Substitutions in a minibinder against a bacterial DUF1214 domain-containing protein

Target sequence: MFENRPTETQYFYTDNDASGTQMSGGESYEITFAPGQEPPVDGFWSLTLYNDKHLFHANELKRYSLGTKNKDLKRNPDGSLTLYAGAKSPGSDKEANWLPAPDGTFSLYIRAYWGKEPILDGSWQPPSIKRRA

Starting binder sequence: GMSEEEKEEKRDLIYELFELADSANFALDILKMRVKESKSPDDVKKIIKEAAKELEFLIKEMIKVMKKLAQ

Folding the sequences together gives this model.
């Protein structure tokens, strides 16, 4: 009898912001994890951005993902974490939390490594993506 | 032995390697999907070139991390 090997990684994917509108880098977006609500993992997590061909978006920061490995991420005073996606910089004070996007449509993926039970049973879900005015 | 800082650095490198490996697996899955959906030989040629460029970047990054871990 063949055995399934457990996967160490869970994926979450979206093309759309909170209103159900497809994301495009001409707009600016915020992804906010409430305090204590970053992906619950024993390992690590990342937010990765793909263009409309499902390839990395080349950018001057050479930044293709943000997550646990990024020690420079700035958290808000209340403990929440906001990441920014868009073709335009959200400002120099937010650059550490910025994931550059193409001018066109893009997708966001969260990869969670060694997810704790809430990831495995689905009770944790990624936050909605807010489009900035 | 290793300091706590050195232990954290090695753990971070292992996680980076895992993320790079998953990114490469994703790029291979995308390659297969795009070829399957392709409408012409010219499209396949473009898809292959784009996939090759992305995979080359990912493999080079993985090798850098592997070299650091093997020190």
């Amino acid at each position: 009898m063949f055995e399934n090997r457990p996967t160490e990684t869970q994926y979450f994917y979206t093309d759309n912001d909170a209103s159900g509108t497809q994301m495009s880098g001409g707009e600016s977006y915020e992804i906010t994890f409430a305090p204590g609500q970053e992906p619950p993992v024993d390992g690590f997590w990342s937010l990765t951005l793909y263009n409309d061909k499902h390839l990395f978006h080349a950018n001057e920061l050479k930044r293709y993902s943000l997550g646990t490995k990024n020690k420079d991420l700035k958290r808000n005073p209340d403990g929440s974490l906001t990441l920014y996606a868009g073709a335009k910089s959200p400002g120099s004070d937010k650059e550490a939390n910025w994931l550059p996007a193409p001018d066109g449509t893009f997708s966001l993926y969260i990869r969670a490594y060694w997810g704790k039970e809430p990831i495995l049973d689905g009770s944790w879900q990624p936050p909605s993506i807010k489009r900035r005015a | 032995g290793m300091s706590e800082e050195e232990k954290e650095e090695k753990r971070d490198l292992i996680y980076e390697l895992f993320e790079l490996a998953d990114s490469a697996n994703f790029a291979l899955d995308i390659l297969k999907m795009r070829v399957k959906e392709s409408k012409s030989p010219d499209d396949v040629k473009k898809i292959i070139k784009e996939a090759a460029k992305e995979l080359e970047f990912l493999i080079k990054e993985m090798i850098k991390v592997m070299k650091k871990l093997a020190q």

All structures and effects on binding are computed rather than measured, and reflect how a structure prediction model judges the interface.

Introducing E8R/F18M/D22E into the starting binder, the initial template, sharply lowers its predicted affinity. The variant cannot be placed reliably on the target. In the template, binder E8 forms a salt bridge with target K71, F18 lies against target F44, Y113 and W114, and D22 hydrogen-bonds to target Y113. Charge reversal beside a lysine could contribute, but the three effects cannot be separated.

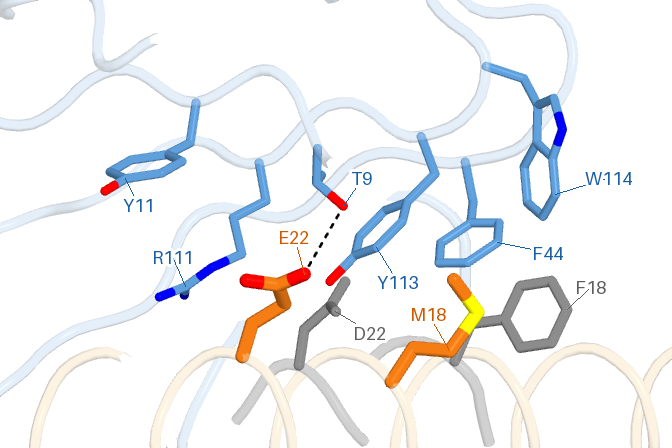
D22E and F18M near target F44, Y113 and W114, with old side chains gray, new ones orange and target residues blue. In every panel, a dashed line is a polar contact in that particular model; a bond that most other predictions lack is treated as absent in the text.

F18I/E19D/E54N is expected to weaken binding. Binder I18 keeps the aromatic partners of F18. The shorter D19 retains a hydrogen bond to target S46 but trades target S65 and the K69 salt bridge for Y113. On the second helix, N54 loses both packing and a backbone hydrogen bond to target F56, while binder E50 leaves target L55. Either shortened glutamate could account for the decline.

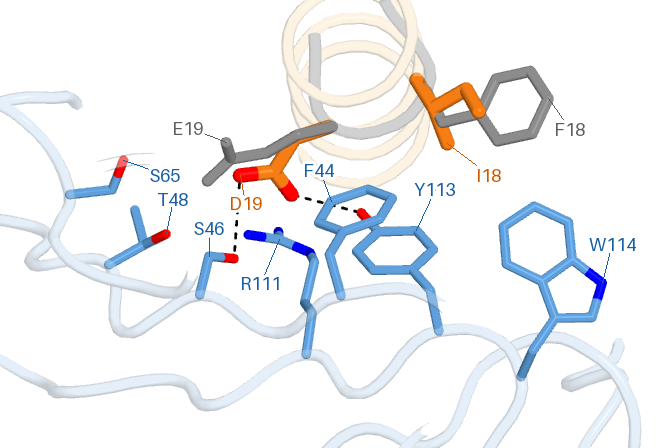
E19D and F18I near target F44, S46, S65, Y113 and W114.

Predicted affinity for the E19D/L31F/E54N variant goes down steeply. Binder D19 again gives up target S65 and K69, and N54 again loses target F56. Binder position 31 has no persistent target contact with either side chain, so the contacts do not explain why this drop is larger.

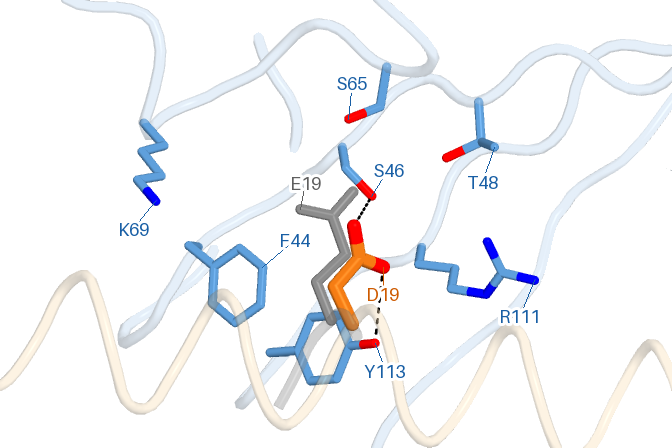
E19D near target S46, S65, K69 and Y113.

The F18I/E61N variant outperforms the template in predicted binding and replaces it. Binder I18, on the first helix, stays against target Y113 and W114 but leaves F44, while position 61 remains away from the interface. An aromatic ring appears dispensable at 18, although the contacts do not reveal the source of the gain.

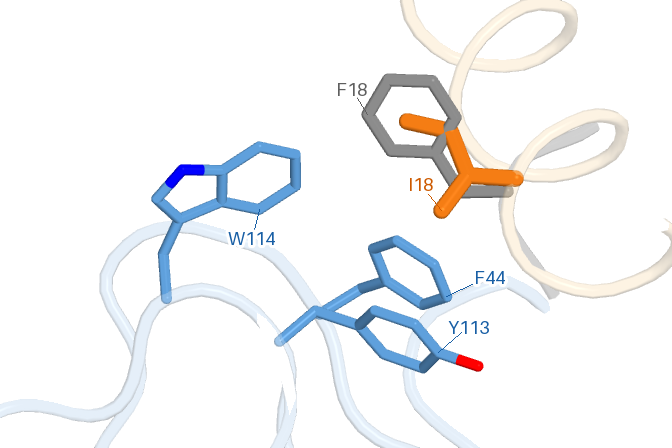
F18I beside target F44, Y113 and W114.

Per the model, R34P/E50R/L58K probably lowers affinity greatly, and no dependable complex emerges. In the template, binder R34 rests against target K53, E50 forms a salt bridge with that lysine, and L58 touches target F56. Each substitution carries a plausible cost: proline disrupts helices, arginine would repel target K53, and lysine brings charge to a hydrophobic contact.

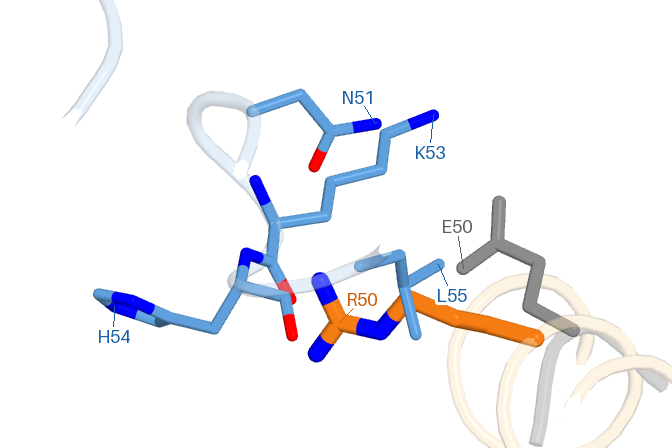
E50R near target K53, H54 and L55, with the variant superimposed on the earlier design's pose.

D12K/R34E/F57W pushes predicted binding far downward, leaving the binder's placement uncertain. D12K replaces a salt-bridge partner of target K71 with a like charge, R34E reverses the charge beside target K53, and F57W enlarges a ring that lies against target F56 and Y64. Repulsion or crowding may be responsible.

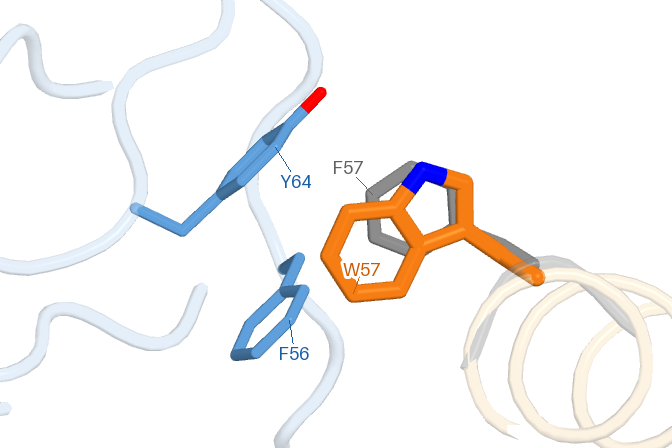
F57W near target F56 and Y64, with the variant superimposed on the earlier design's pose.

Introducing D22H/F26M/E54L greatly reduces predicted affinity, and the model finds no reliable binding mode. The variant alters the binder's hydrogen-bonding partners for target Y113 and the target F56 backbone, and removes the ring that meets target Y50, H54 and Y109. No single loss can be blamed.

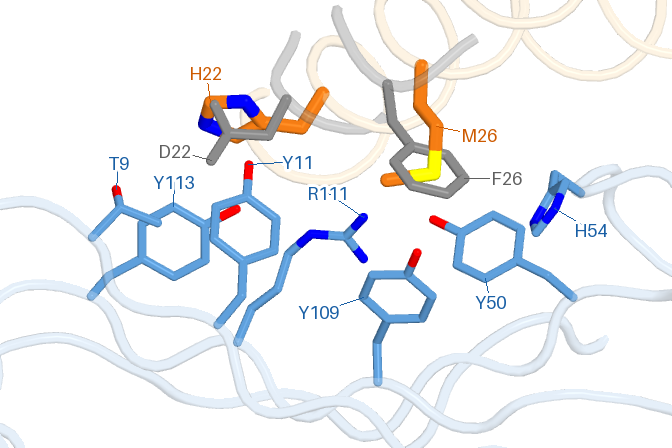
F26M and D22H near target Y50, H54, Y109 and Y113.

F26L/E54A is expected to weaken binding considerably. Binder L26 keeps target Y50 and Y109 but loses H54, and A54 keeps target L55 but loses F56. Binder S23 picks up target Y50 and F56, while the salt bridge from binder E50 to target K53 disappears, along with some packing on target G43 and F44. The smaller side chains seem to fit the target's K53 to F56 loop less well.

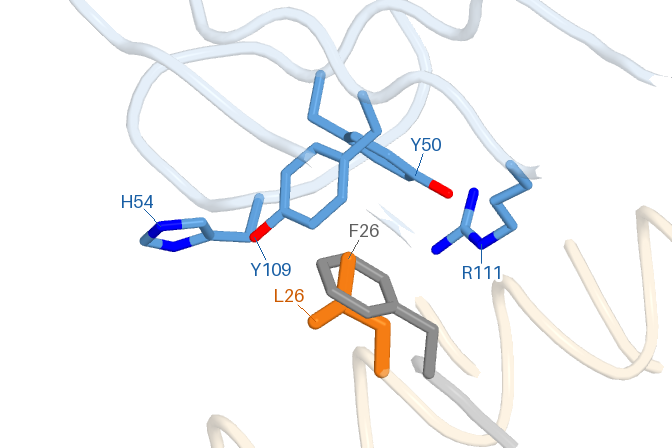
F26L among target Y50, H54, Y109 and R111.

Predicted affinity for the Y15L variant goes down. Binder L15 still meets target G43 and F44, as the tyrosine does, but binder I18 loses target W114. The broad ring may cover this surface better and help seat the first helix.

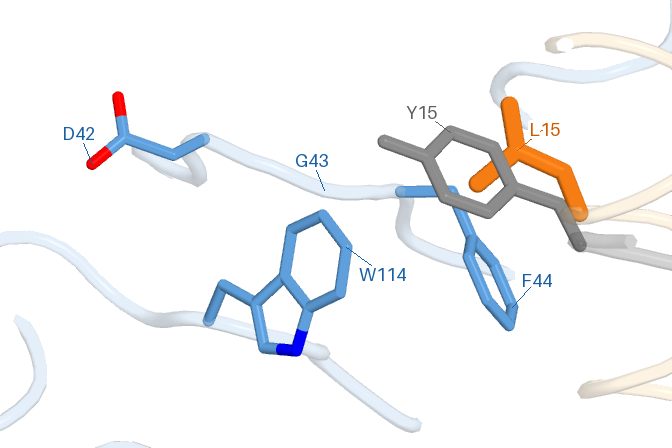
Y15L near target G43, F44 and W114.

The E19D/D22G/E54N variant falls far below the template in predicted binding. Binder G22 has no side chain to hydrogen-bond with target Y113 and only grazes Y11, R111 and Y113. Binder D19 bonds to that tyrosine but loses target K69, and N54 loses target F56. Glycine may also destabilize the helix.

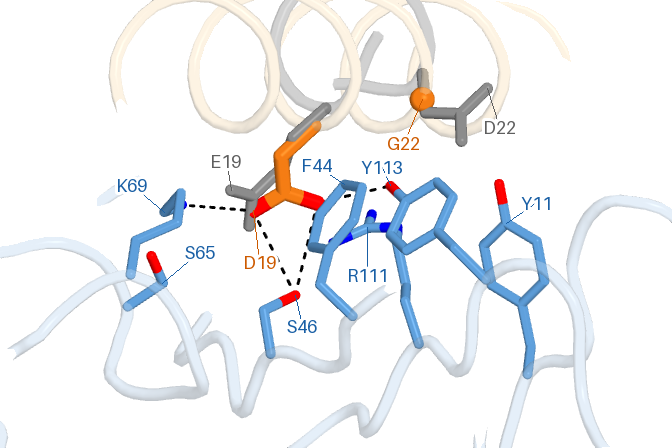
E19D and D22G near target Y11, S46, K69, R111 and Y113.

Per the model, D12L probably boosts affinity, and this variant becomes the template. Binder position 12 exchanges its salt bridge with target K71 for packing against the same residue. Binder Y15 gains target T68, while E19 leaves target F44. Lysine has a long hydrocarbon stem, and covering it with leucine may be worth more than an exposed ion pair.

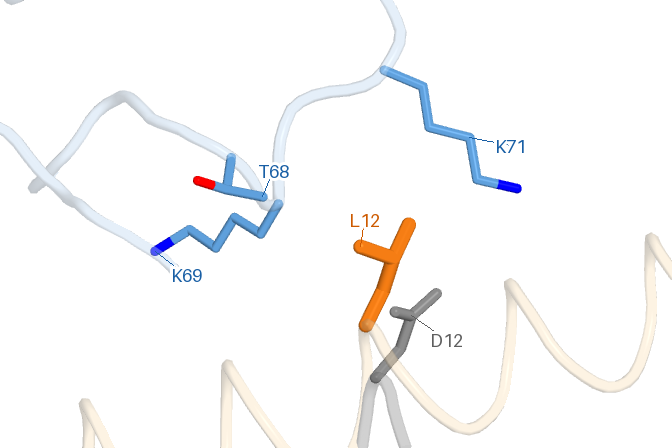
D12L beside target T68, K69 and K71.

K46E/F57L/L58I pushes predicted binding upward and is carried into the template. K46E removes a positive binder charge near target K53, although the glutamate forms no lasting contact. Binder L57 keeps target Y64 but releases F56, I58 stays on target F56, and L12 gains target T68. Relief of repulsion and a better hydrophobic fit are both plausible, and neither is tested alone.

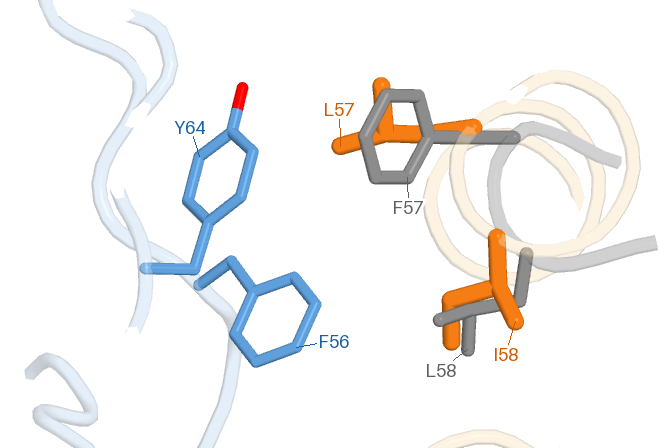
F57L and L58I beside target F56 and Y64.

Introducing L12H lowers predicted affinity. The template's leucine lies against target T68, K69 and K71, whereas histidine retains only the lysines. A flat, polar ring probably suits the nonpolar parts of this loop less well.

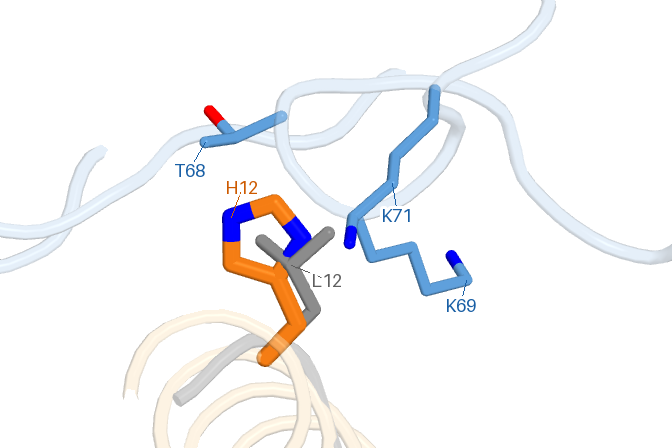
L12H beside target T68, K69 and K71.

D22S/E54N is expected to weaken binding substantially. Binder S22 preserves the hydrogen bond and packing with target Y113, and N54 here keeps the hydrogen bond to the target F56 backbone. However, N54 no longer packs against F56, and binder E50 loses target L55. Hydrogen bonds alone appear insufficient, and the lost packing or the lost negative charges may matter.

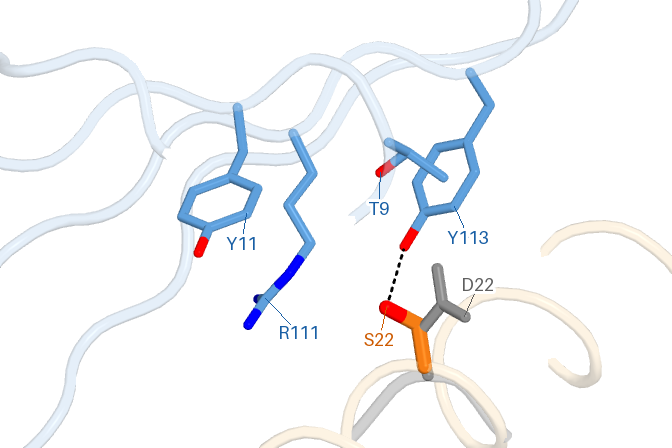
D22S near target T9, Y11, R111 and Y113.

Predicted affinity for the E16D/E19D variant stays about the same, so the template is retained. Binder D19 keeps target S46 and gains Y113 but loses S65 and K69, while D16 adds a salt bridge to its packing on target K69. This handover may compensate for the shorter residue at 19. It also suggests that E19D need not be the main cause of the earlier declines, all of which include E54N.

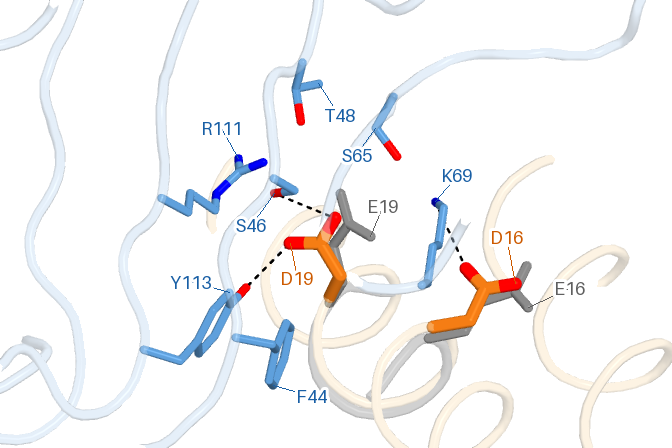
E19D and E16D near target S46, S65, K69 and Y113.

The L12S variant underperforms the template in predicted binding. Binder S12 holds none of leucine's contacts with target T68, K69 and K71, and binder E16 also loses target K69, although E19 regains target F44. Serine is probably too small and polar to cover this loop.

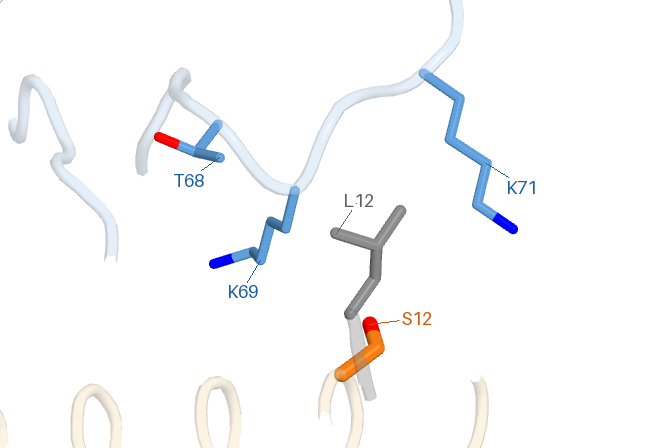
L12S near target T68, K69 and K71.

Per the model, E5Q probably does not alter affinity, and it is not adopted. Neither side chain at this position near the binder's N terminus stays in contact with the target, which is consistent with its charge mattering little.

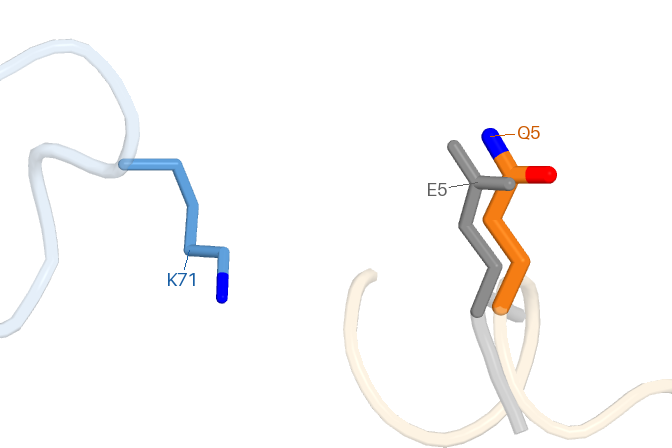
E5Q shown with target K71.

The best design carries D12L/F18I/K46E/F57L/L58I/E61N. Its interface is modelled with confidence, and its predicted binding is far better than that of the starting binder.

Final binder sequence: GMSEEEKEEKRLLIYELIELADSANFALDILKMRVKESKSPDDVKEIIKEAAKELELIIKNMIKVMKKLAQ

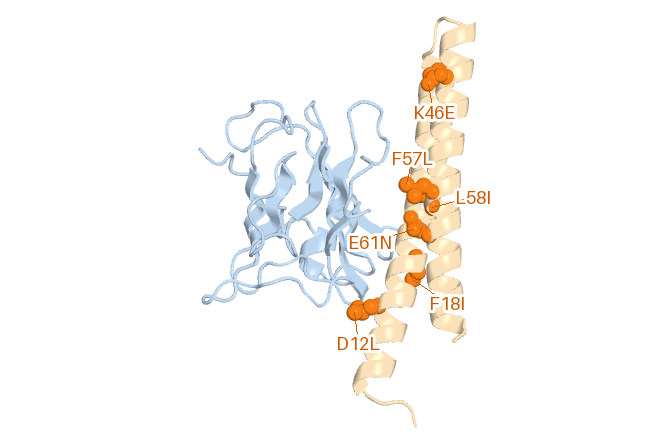
The final complex, with the target pale blue, the binder pale orange and side chains that differ from the start as orange spheres.

On the binder's first helix, the predictions favor leucine at 12 against target T68, K69 and K71, over aspartate, histidine or serine. They favor tyrosine over leucine at 15, beside target F44, and accept isoleucine at 18, against target F44 and Y113. Glutamate at 19 serves target S46, S65 and K69, with aspartate tolerated when 16 is also aspartate. Aspartate at 22 for target Y113 and phenylalanine at 26 for target Y50, H54 and Y109 appear worth keeping, although both are changed only alongside other positions.

On the second helix, the predictions favor glutamate at 50 for target K53, glutamate at 54 for target L55 and F56, and aliphatic residues at 57 and 58 for target Y64 and F56. Every variant that replaces binder E54 is predicted to bind less well, though none isolates that change. The combined variants also argue against positive charges facing target K53 or K71, and against proline or glycine within the contacting helices.